Q: An arginine on one of the target's helices meets a pair of acidic binder side chains. The target is a response regulator receiver domain-containing protein from Seleniivibrio woodruffii: MHTITDSDIVLFVDDEESILKAIDRSLSDVRFSTMFCSDSMQVMDMLEQHRINVVVTDLKMPGKNGIELVRMINAKFPHIRIIVLSGYYQVSTVMSVTRAGKIFHFFTKPWKMDNEFISVIEKAIISSRESRESADGLSAQV

The starting design is an 86-residue minibinder: SLYDQFMAVMAAAKTMSPEQKVIANGISDQILAAKDQELEGQLKEIERLEAEDPNSPKLAAARKRGIKLLFEFNEMREAKERNLAQ

In silico complex, binder last:
Amino acid sequence: MHTITDSDIVLFVDDEESILKAIDRSLSDVRFSTMFCSDSMQVMDMLEQHRINVVVTDLKMPGKNGIELVRMINAKFPHIRIIVLSGYYQVSTVMSVTRAGKIFHFFTKPWKMDNEFISVIEKAIISSRESRESADGLSAQV
Amino acid sequence: SLYDQFMAVMAAAKTMSPEQKVIANGISDQILAAKDQELEGQLKEIERLEAEDPNSPKLAAARKRGIKLLFEFNEMREAKERNLAQ
């Protein structure tokens, strides 16, 4: 089943709270649930406590190296899809992160919270579900 | 292109036997390694241009090429997971 519902959770991570608030306002009418985190050190704990499908993150954050965060998520939560938000000045960093671990997609700033952005997130949610179902074996046997 | 070659292997993998998938995994790994080298080269070019002139139009073009290569590489790895991973 590929219908997006409020049981699908997307976590937005950015140390700039003003960015998180702007995202929250722009996504007020989406079908999936949104969660927000301004403290990169809490991300792994939130992933353990909630059934999160997708992490949308900036790589430039205090406390935890964005490359290491991607590696930790990939290792511990292989079903979670990672989308990176970066500035054009960060392209070399995103290239390094992508070589170091799997990301689903990336957007360069300035980016728009438009249908394309939402569609990519929804595709990431579906990809996450399919990955989880394959690991459980139930969908592969139908 | 490396992308096109890779995706052709992925499309063919859907009907492959287990023995054929072993060969396809090897081929696709070689293509991914070549693509990774292409990314590394582009990363070094971006870093060189950043050090020389951060406002250069050449840097903007190099970043656009980097973005294209990033999308290709990530899509290739995802496609391999879908089609050849166990």

How do they fit together?

A: That arginine is target Arg99, salt-bridged to Asp36 and Glu40 on binder helix 2. Binder helix 3 lies across a largely nonpolar target patch that includes Val91, Val94, Met95 and Phe106. All structures and outcomes here are computed, so they are plausible but unconfirmed by measurement.

Q: The first round is p.Phe71Val/p.Arg77Tyr/p.Glu81Phe. On helix 3, Phe71 rests against target His105 and Phe106, Arg77 hydrogen-bonds to the target backbone at Thr98 and Gly101, and Glu81 pairs with target Lys102. Does the binder bind better?

A: No, it is predicted to bind worse, with no reliable placement. Shrinking a ring while removing polar links probably costs too much. The start remains the baseline, the design each round builds on.

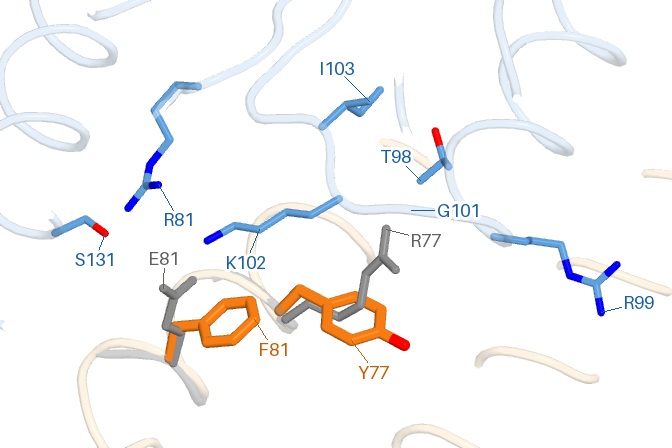
Swaps p.Arg77Tyr/p.Glu81Phe are overlaid on the earlier pose, with old side chains gray, new ones orange, and target residues, including Thr98 and Lys102, blue. Each close-up shows one of several predicted models, with close polar atoms joined by dashes; the text follows the consensus of the predictions, so the two can differ.

Q: Next is p.Leu43Glu/p.Glu81Trp. Leu43, on helix 2, touches target Ser92, and Glu81 has its salt bridge. Should I worry that this wrecks binding?

A: No, predicted binding improves, and this becomes the baseline. Glu43 lies against target Met95 and Ser96 and pairs with Arg99, while Trp81 only grazes target Glu130. Binder Glu78 gains a bridge to target Lys123, though Asn74 and Arg77 lose some hydrogen bonding to the target backbone. The new charge pairs may help, but neither swap is isolated.

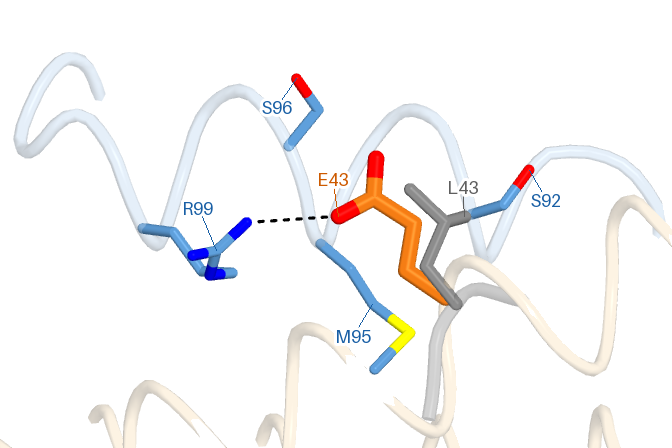
Swap p.Leu43Glu is shown with target Ser92, Met95, Ser96 and Arg99.

Q: Is p.Phe73Ile/p.Trp81His a gain-of-binding variant? Phe73, on helix 3, leans on target Thr98, and Trp81 has only that glancing contact.

A: No, it loses much of its predicted binding and has no dependable pose. Branched isoleucine may not reach where the flat ring does, though the histidine could also matter.

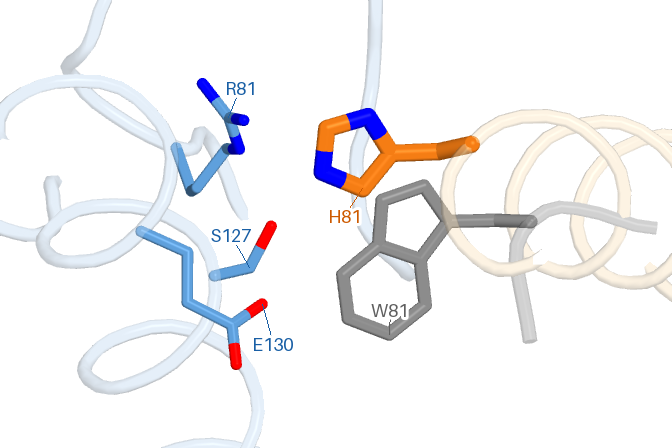
Swap p.Trp81His appears with target Arg81, Ser127 and Glu130.

Q: Which way does p.Ile67Met/p.Leu70Asn shift affinity? On helix 3, Ile67 contacts target Tyr88 and Val91, and Leu70 nestles among target Val94, Met95, Thr98 and Phe106.

A: Sharply downward in the prediction, with no clear docking. A polar amide is probably a poor substitute for leucine in such greasy surroundings.

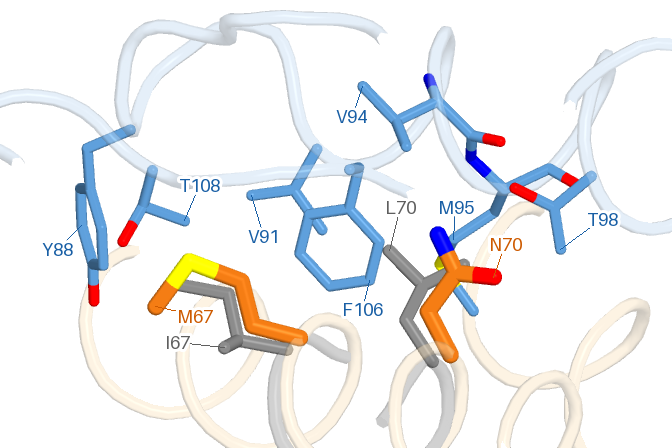
Swaps p.Ile67Met/p.Leu70Asn are overlaid on the earlier pose by target Tyr88, Val91, Met95 and Phe106.

Q: Does p.Leu70Phe/p.Arg77Leu improve binding? Leu70 occupies that hollow, and Arg77 now just brushes target Thr98 and Ile103.

A: No, modelled binding is far worse, and the new contacts are uncertain. Phenylalanine keeps the nonpolar character but may be too bulky.

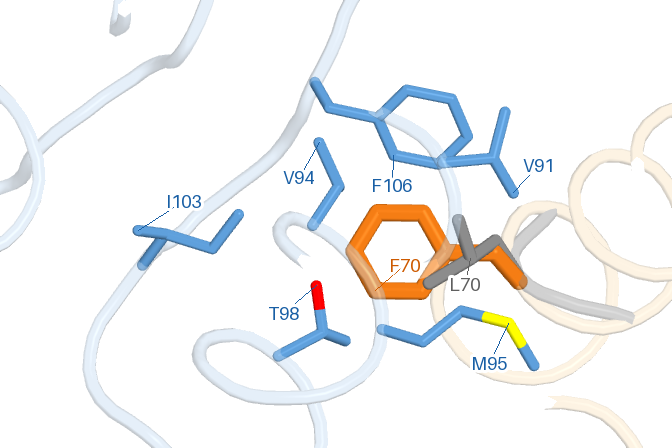
Swap p.Leu70Phe is overlaid on the earlier pose among target Val94, Met95, Thr98 and Phe106.

Q: With p.Asp36Ala/p.Ile67Ala/p.Leu70Val, the binder changes an acid paired with target Arg99, plus its residues against target Val91 and Val94. Should I be concerned?

A: Yes, binding is predicted to worsen greatly, with no settled pose. All the side chains shrink, which removes a charge and probably leaves gaps over the nonpolar patch.

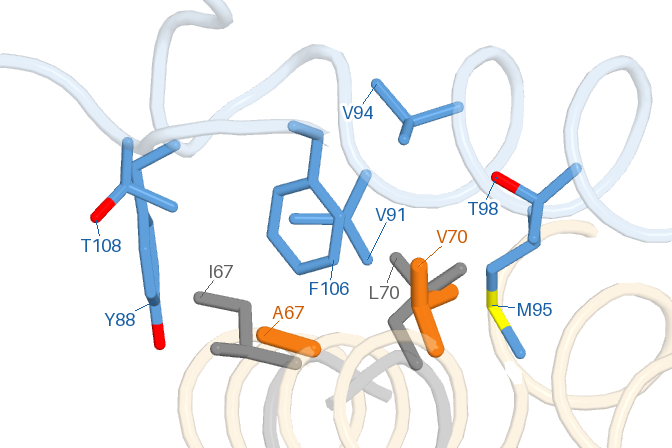
Swaps p.Ile67Ala/p.Leu70Val are overlaid on the earlier pose near target Tyr88, Val91 and Val94.

Q: Does p.Glu43Leu/p.Gly66Gln count as a gain? Glu43 pairs with target Arg99, and Gly66, on helix 3, skims target Val91 and Met95.

A: No, it is a large predicted loss, without a trustworthy placement. The starting design accommodates Leu43, so suspicion falls on glutamine crowding the space that glycine leaves open.

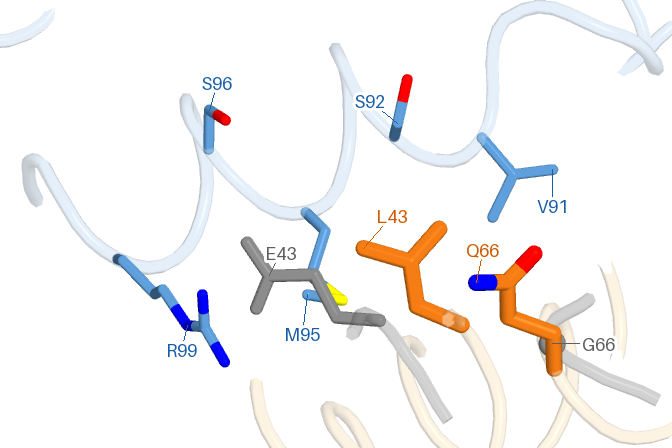
Swaps p.Glu43Leu/p.Gly66Gln are drawn with target Val91, Met95 and Arg99.

Q: Where does p.Gly66Ile/p.Ile67Trp/p.Asn74Arg send affinity? Gly66 and Ile67 face target Val91, while Asn74, further along helix 3, lightly touches target Thr98, His105 and Phe106.

A: Steeply down, by the prediction, and the pose is unresolved. Larger side chains throughout may hold the helix off the target.

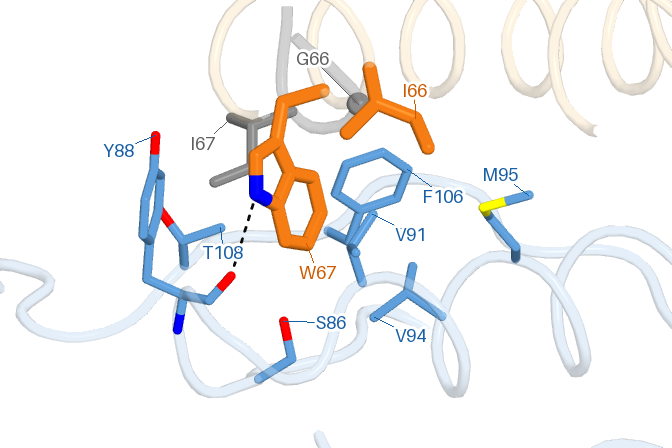
Swaps p.Gly66Ile/p.Ile67Trp appear beside target Tyr88, Val91 and Met95.

Q: Is binding better with p.Glu43Asp/p.Glu47Gln? Glu43 reaches target Arg99, and its helix 2 neighbour Glu47 grazes target Ser92.

A: No, it is predicted to be worse. Asp43 hydrogen-bonds to target Ser92 and still touches Met95, but the bridge to Arg99 is gone, probably because aspartate is shorter. Gln47 makes no lasting contact, and binder Glu40 stops nestling against target Arg99.

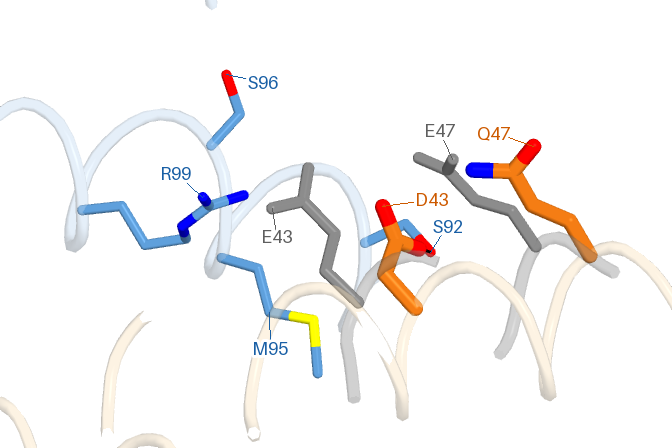
Swaps p.Glu43Asp/p.Glu47Gln are shown with target Ser92, Met95 and Arg99.

Q: Should p.Leu70Tyr/p.Arg77Tyr worry me? It replaces the leucine beside target Val94 and Phe106 and the arginine skimming target Ile103.

A: Yes, expected binding falls heavily, and no convincing pose emerges. Tyr70 would bring both bulk and a hydroxyl into a mostly nonpolar hollow, which may explain it.

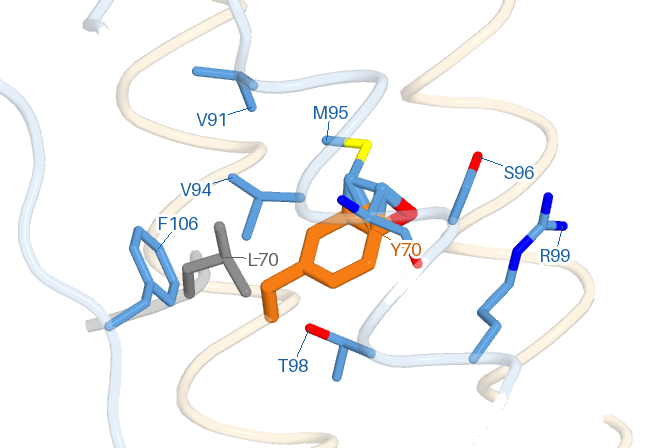
Swap p.Leu70Tyr is drawn among target Val94, Met95, Thr98 and Phe106.

Q: Would you call p.Glu43Lys/p.Asn74Ala a gain? Glu43 bridges to target Arg99, and Asn74 brushes target His105.

A: No, computed binding is far weaker, with no firm placement. Lysine puts a positive charge near target Arg99, so repulsion is plausible, although the alanine may contribute.

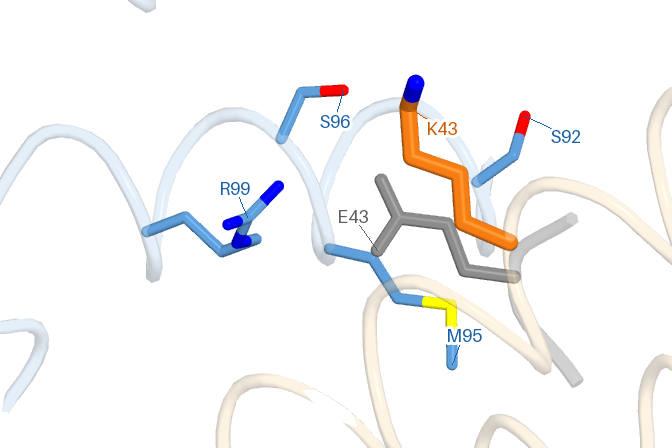
Swap p.Glu43Lys appears with target Ser92, Ser96 and Arg99.

Q: In which direction does p.Glu50Gln/p.Gly66Met/p.Ile67His move affinity? Glu50, on helix 2, grazes target Tyr89 and Ser92, Gly66 skims target Met95, and Ile67 meets target Tyr88 and Val91.

A: Far downward, as modelled, leaving the contacts undefined. Crowding at 66 and a more polar residue at 67 are both reasonable suspects.

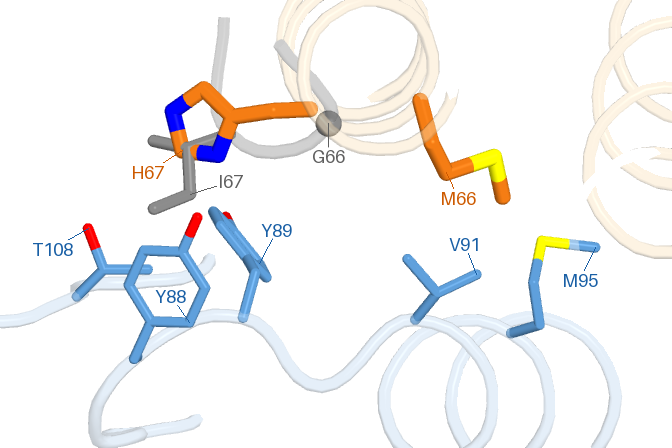
Swaps p.Gly66Met/p.Ile67His are shown by target Tyr88, Val91 and Met95.

Q: Does the binder do better with p.Glu40Asp/p.Glu43Leu/p.Asn74Phe? Both glutamates pair with target Arg99, and Asn74 sits loosely by target Thr98, His105 and Phe106.

A: Yes, predicted binding is better, and this is the new baseline. Asp40 keeps the salt bridge, while Leu43 gives its bridge up and lies against target Ser92, Met95 and Ser96. Phe74 spreads over target Thr98, Ile103, Phe104, His105 and Phe106. The ring plausibly fills underused space, though the swaps share the credit.

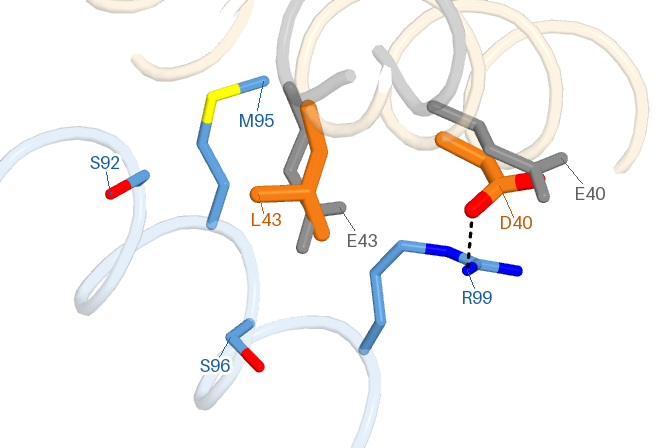
Swaps p.Glu40Asp/p.Glu43Leu are drawn with target Ser92, Met95, Ser96 and Arg99.

Q: Then comes p.Asp36Asn/p.Glu50Asp/p.Leu70Phe. Asp36 pairs with target Arg99, Glu50 brushes target Ser92, and Leu70 sits in its hollow. Is there cause for worry?

A: Yes, binding is predicted to suffer badly, with no clear pose. Neutralizing an arginine partner may compound the strain of a ring at 70.

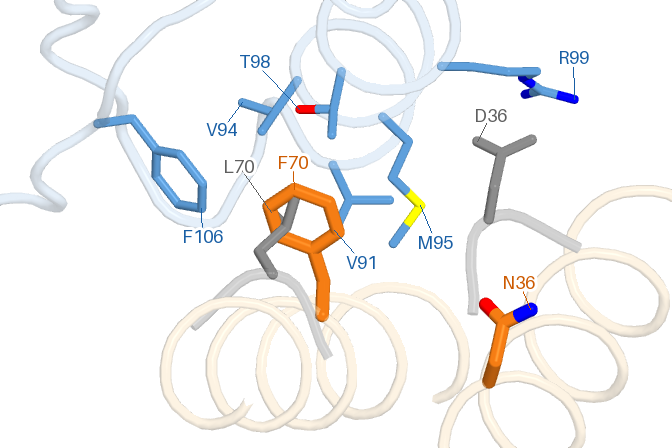
Swaps p.Asp36Asn/p.Leu70Phe appear with target Val94, Arg99 and Phe106.

Q: Is p.Asp40Leu/p.Leu70Phe/p.Phe73Ile a binding gain? Asp40 bridges to target Arg99, while Leu70 and Phe73 both touch target Thr98.

A: No, the predicted loss is large and the docking uncertain. Leucine cannot make the salt bridge, and the other swaps probably disturb the fit around target Thr98.

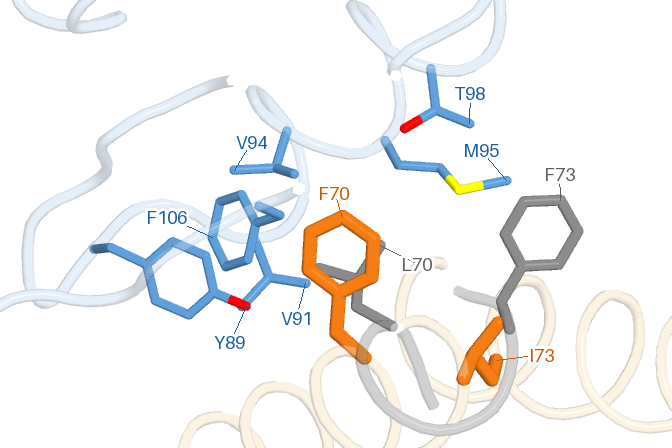
Swaps p.Leu70Phe/p.Phe73Ile are shown near target Met95, Thr98 and Phe106.

Q: How does affinity shift with p.Leu70Phe/p.Phe71Ser? Both original residues press against target Phe106.

A: Predicted affinity drops steeply, and no reliable arrangement appears. Shrinking the neighbour does not rescue Phe70, and serine likely leaves the target's ring less covered.

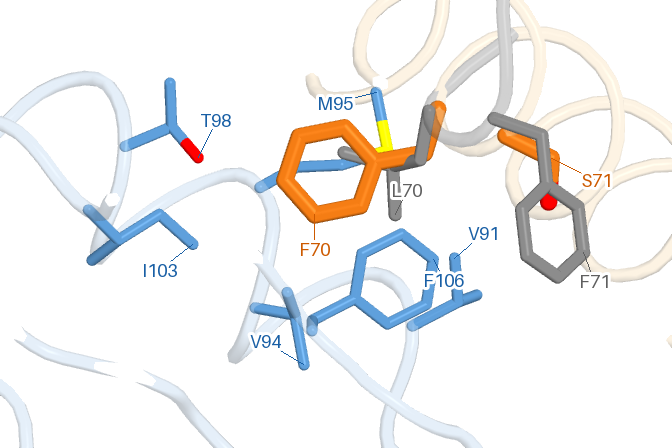
Swaps p.Leu70Phe/p.Phe71Ser are drawn beside target Val94, Ile103 and Phe106.

Q: Does p.Arg63Phe/p.Phe71Met/p.Trp81Arg bind better? Arg63, on helix 3, lies along target Tyr88 and Tyr89, Phe71 meets target Phe106, and Trp81 grazes target Glu130.

A: No, far worse in the prediction. Yet Phe63 keeps both tyrosines and adds target Val91, Met71 still touches target Phe106, and binder Arg81 pairs with target Glu130. The contacts don't explain this loss.

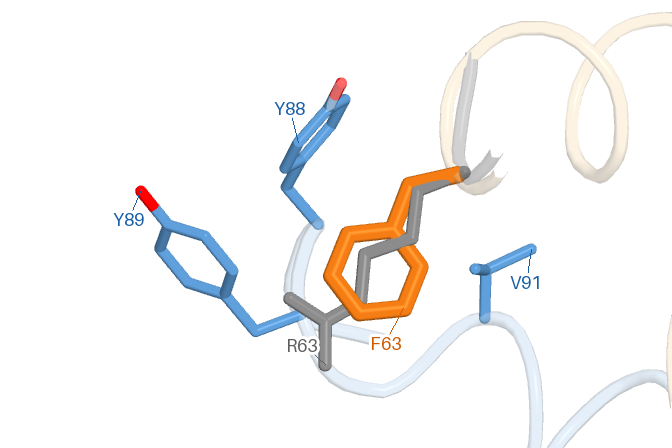
Swap p.Arg63Phe appears with target Tyr88, Tyr89 and Val91.

Q: Should I fear for binding with p.Gln5Leu/p.Ala60Arg? Gln5, on helix 1, has no persistent target contact, and Ala60, on helix 3, makes a backbone hydrogen bond to target Tyr88.

A: No, binding is expected to improve, and both swaps join the baseline. Leu5 still has no regular target partner and Arg60 keeps the same backbone bond, so the contacts leave the gain unexplained.

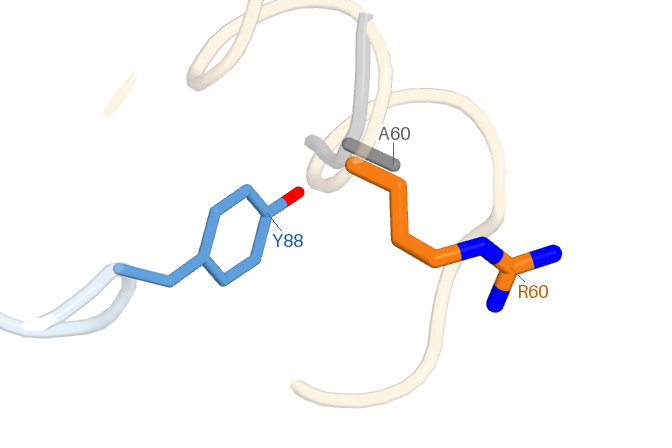
Swap p.Ala60Arg is shown with target Tyr88.

Q: Does p.Leu43Ile/p.Ile67Val qualify as a gain? Leu43 touches target Ser92, Met95 and Ser96, and Ile67 touches target Tyr88, Val91 and Thr108.

A: No, predicted binding is about the same, so the baseline stays. Ile43 retains only target Met95, and Val67 meets target Val91, Phe106 and Thr108. Binder Ile46 picks up target Ser92, while Arg60 loses its backbone bond. These similar aliphatic residues seem to trade contacts evenly.

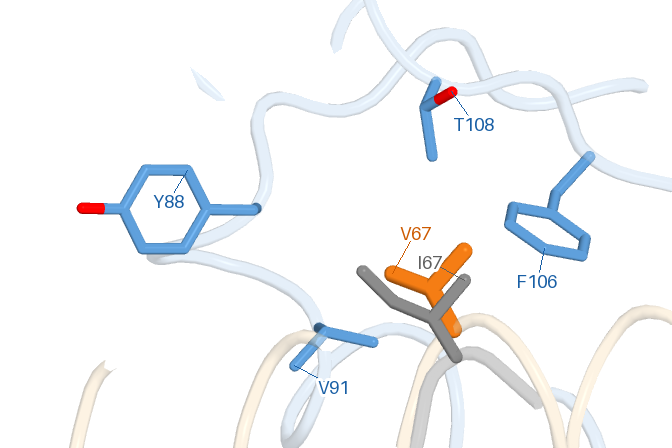
Swap p.Ile67Val is drawn with target Tyr88, Val91, Phe106 and Thr108.

Q: Which design comes out best overall?

A: The one carrying p.Gln5Leu/p.Glu40Asp/p.Ala60Arg/p.Asn74Phe/p.Glu81Trp, with position 43 back at leucine. It is predicted to bind far better than the start, through a confidently modelled interface: SLYDLFMAVMAAAKTMSPEQKVIANGISDQILAAKDQELDGQLKEIERLEAEDPNSPKLRAARKRGIKLLFEFFEMREAKWRNLAQ

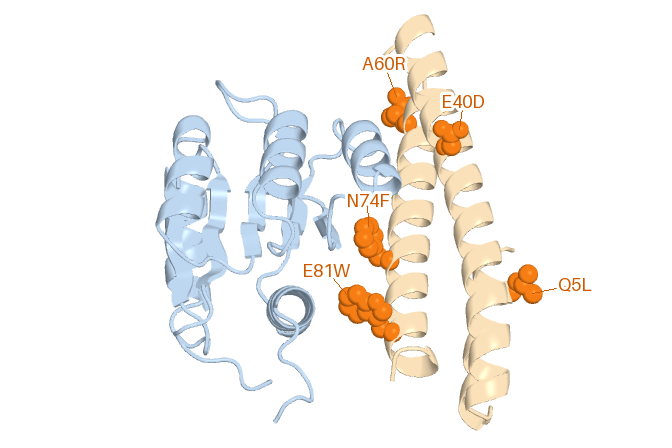
The whole final complex shows the target in pale blue and the binder in pale orange, with side chains that differ from the start as orange spheres.

Q: So what does this target want from a binder?

A: On binder helix 2, the predictions favor acids at 36 and 40 around target Arg99, with Leu39 and Gln42 against target Met95. Position 43 accepts leucine, isoleucine or glutamate, whereas designs with aspartate or lysine there fare worse.

On helix 3, they favor Leu70 in the hollow formed by target Val94, Met95, Thr98 and Phe106, with glycine at 66 and isoleucine or valine at 67. Phenylalanines at 71, 73 and 74 cover the target surface around Thr98 and Phe106. At the edges, the best design keeps Arg63 against the target's tyrosines and Glu78 paired with target Lys123.

They argue against adding bulk at 66, removing the charges at 36 and 40, and replacing Leu70, where larger, smaller and polar substitutes all accompany heavy predicted losses. Because the swaps always come in groups, each single-position preference remains an inference.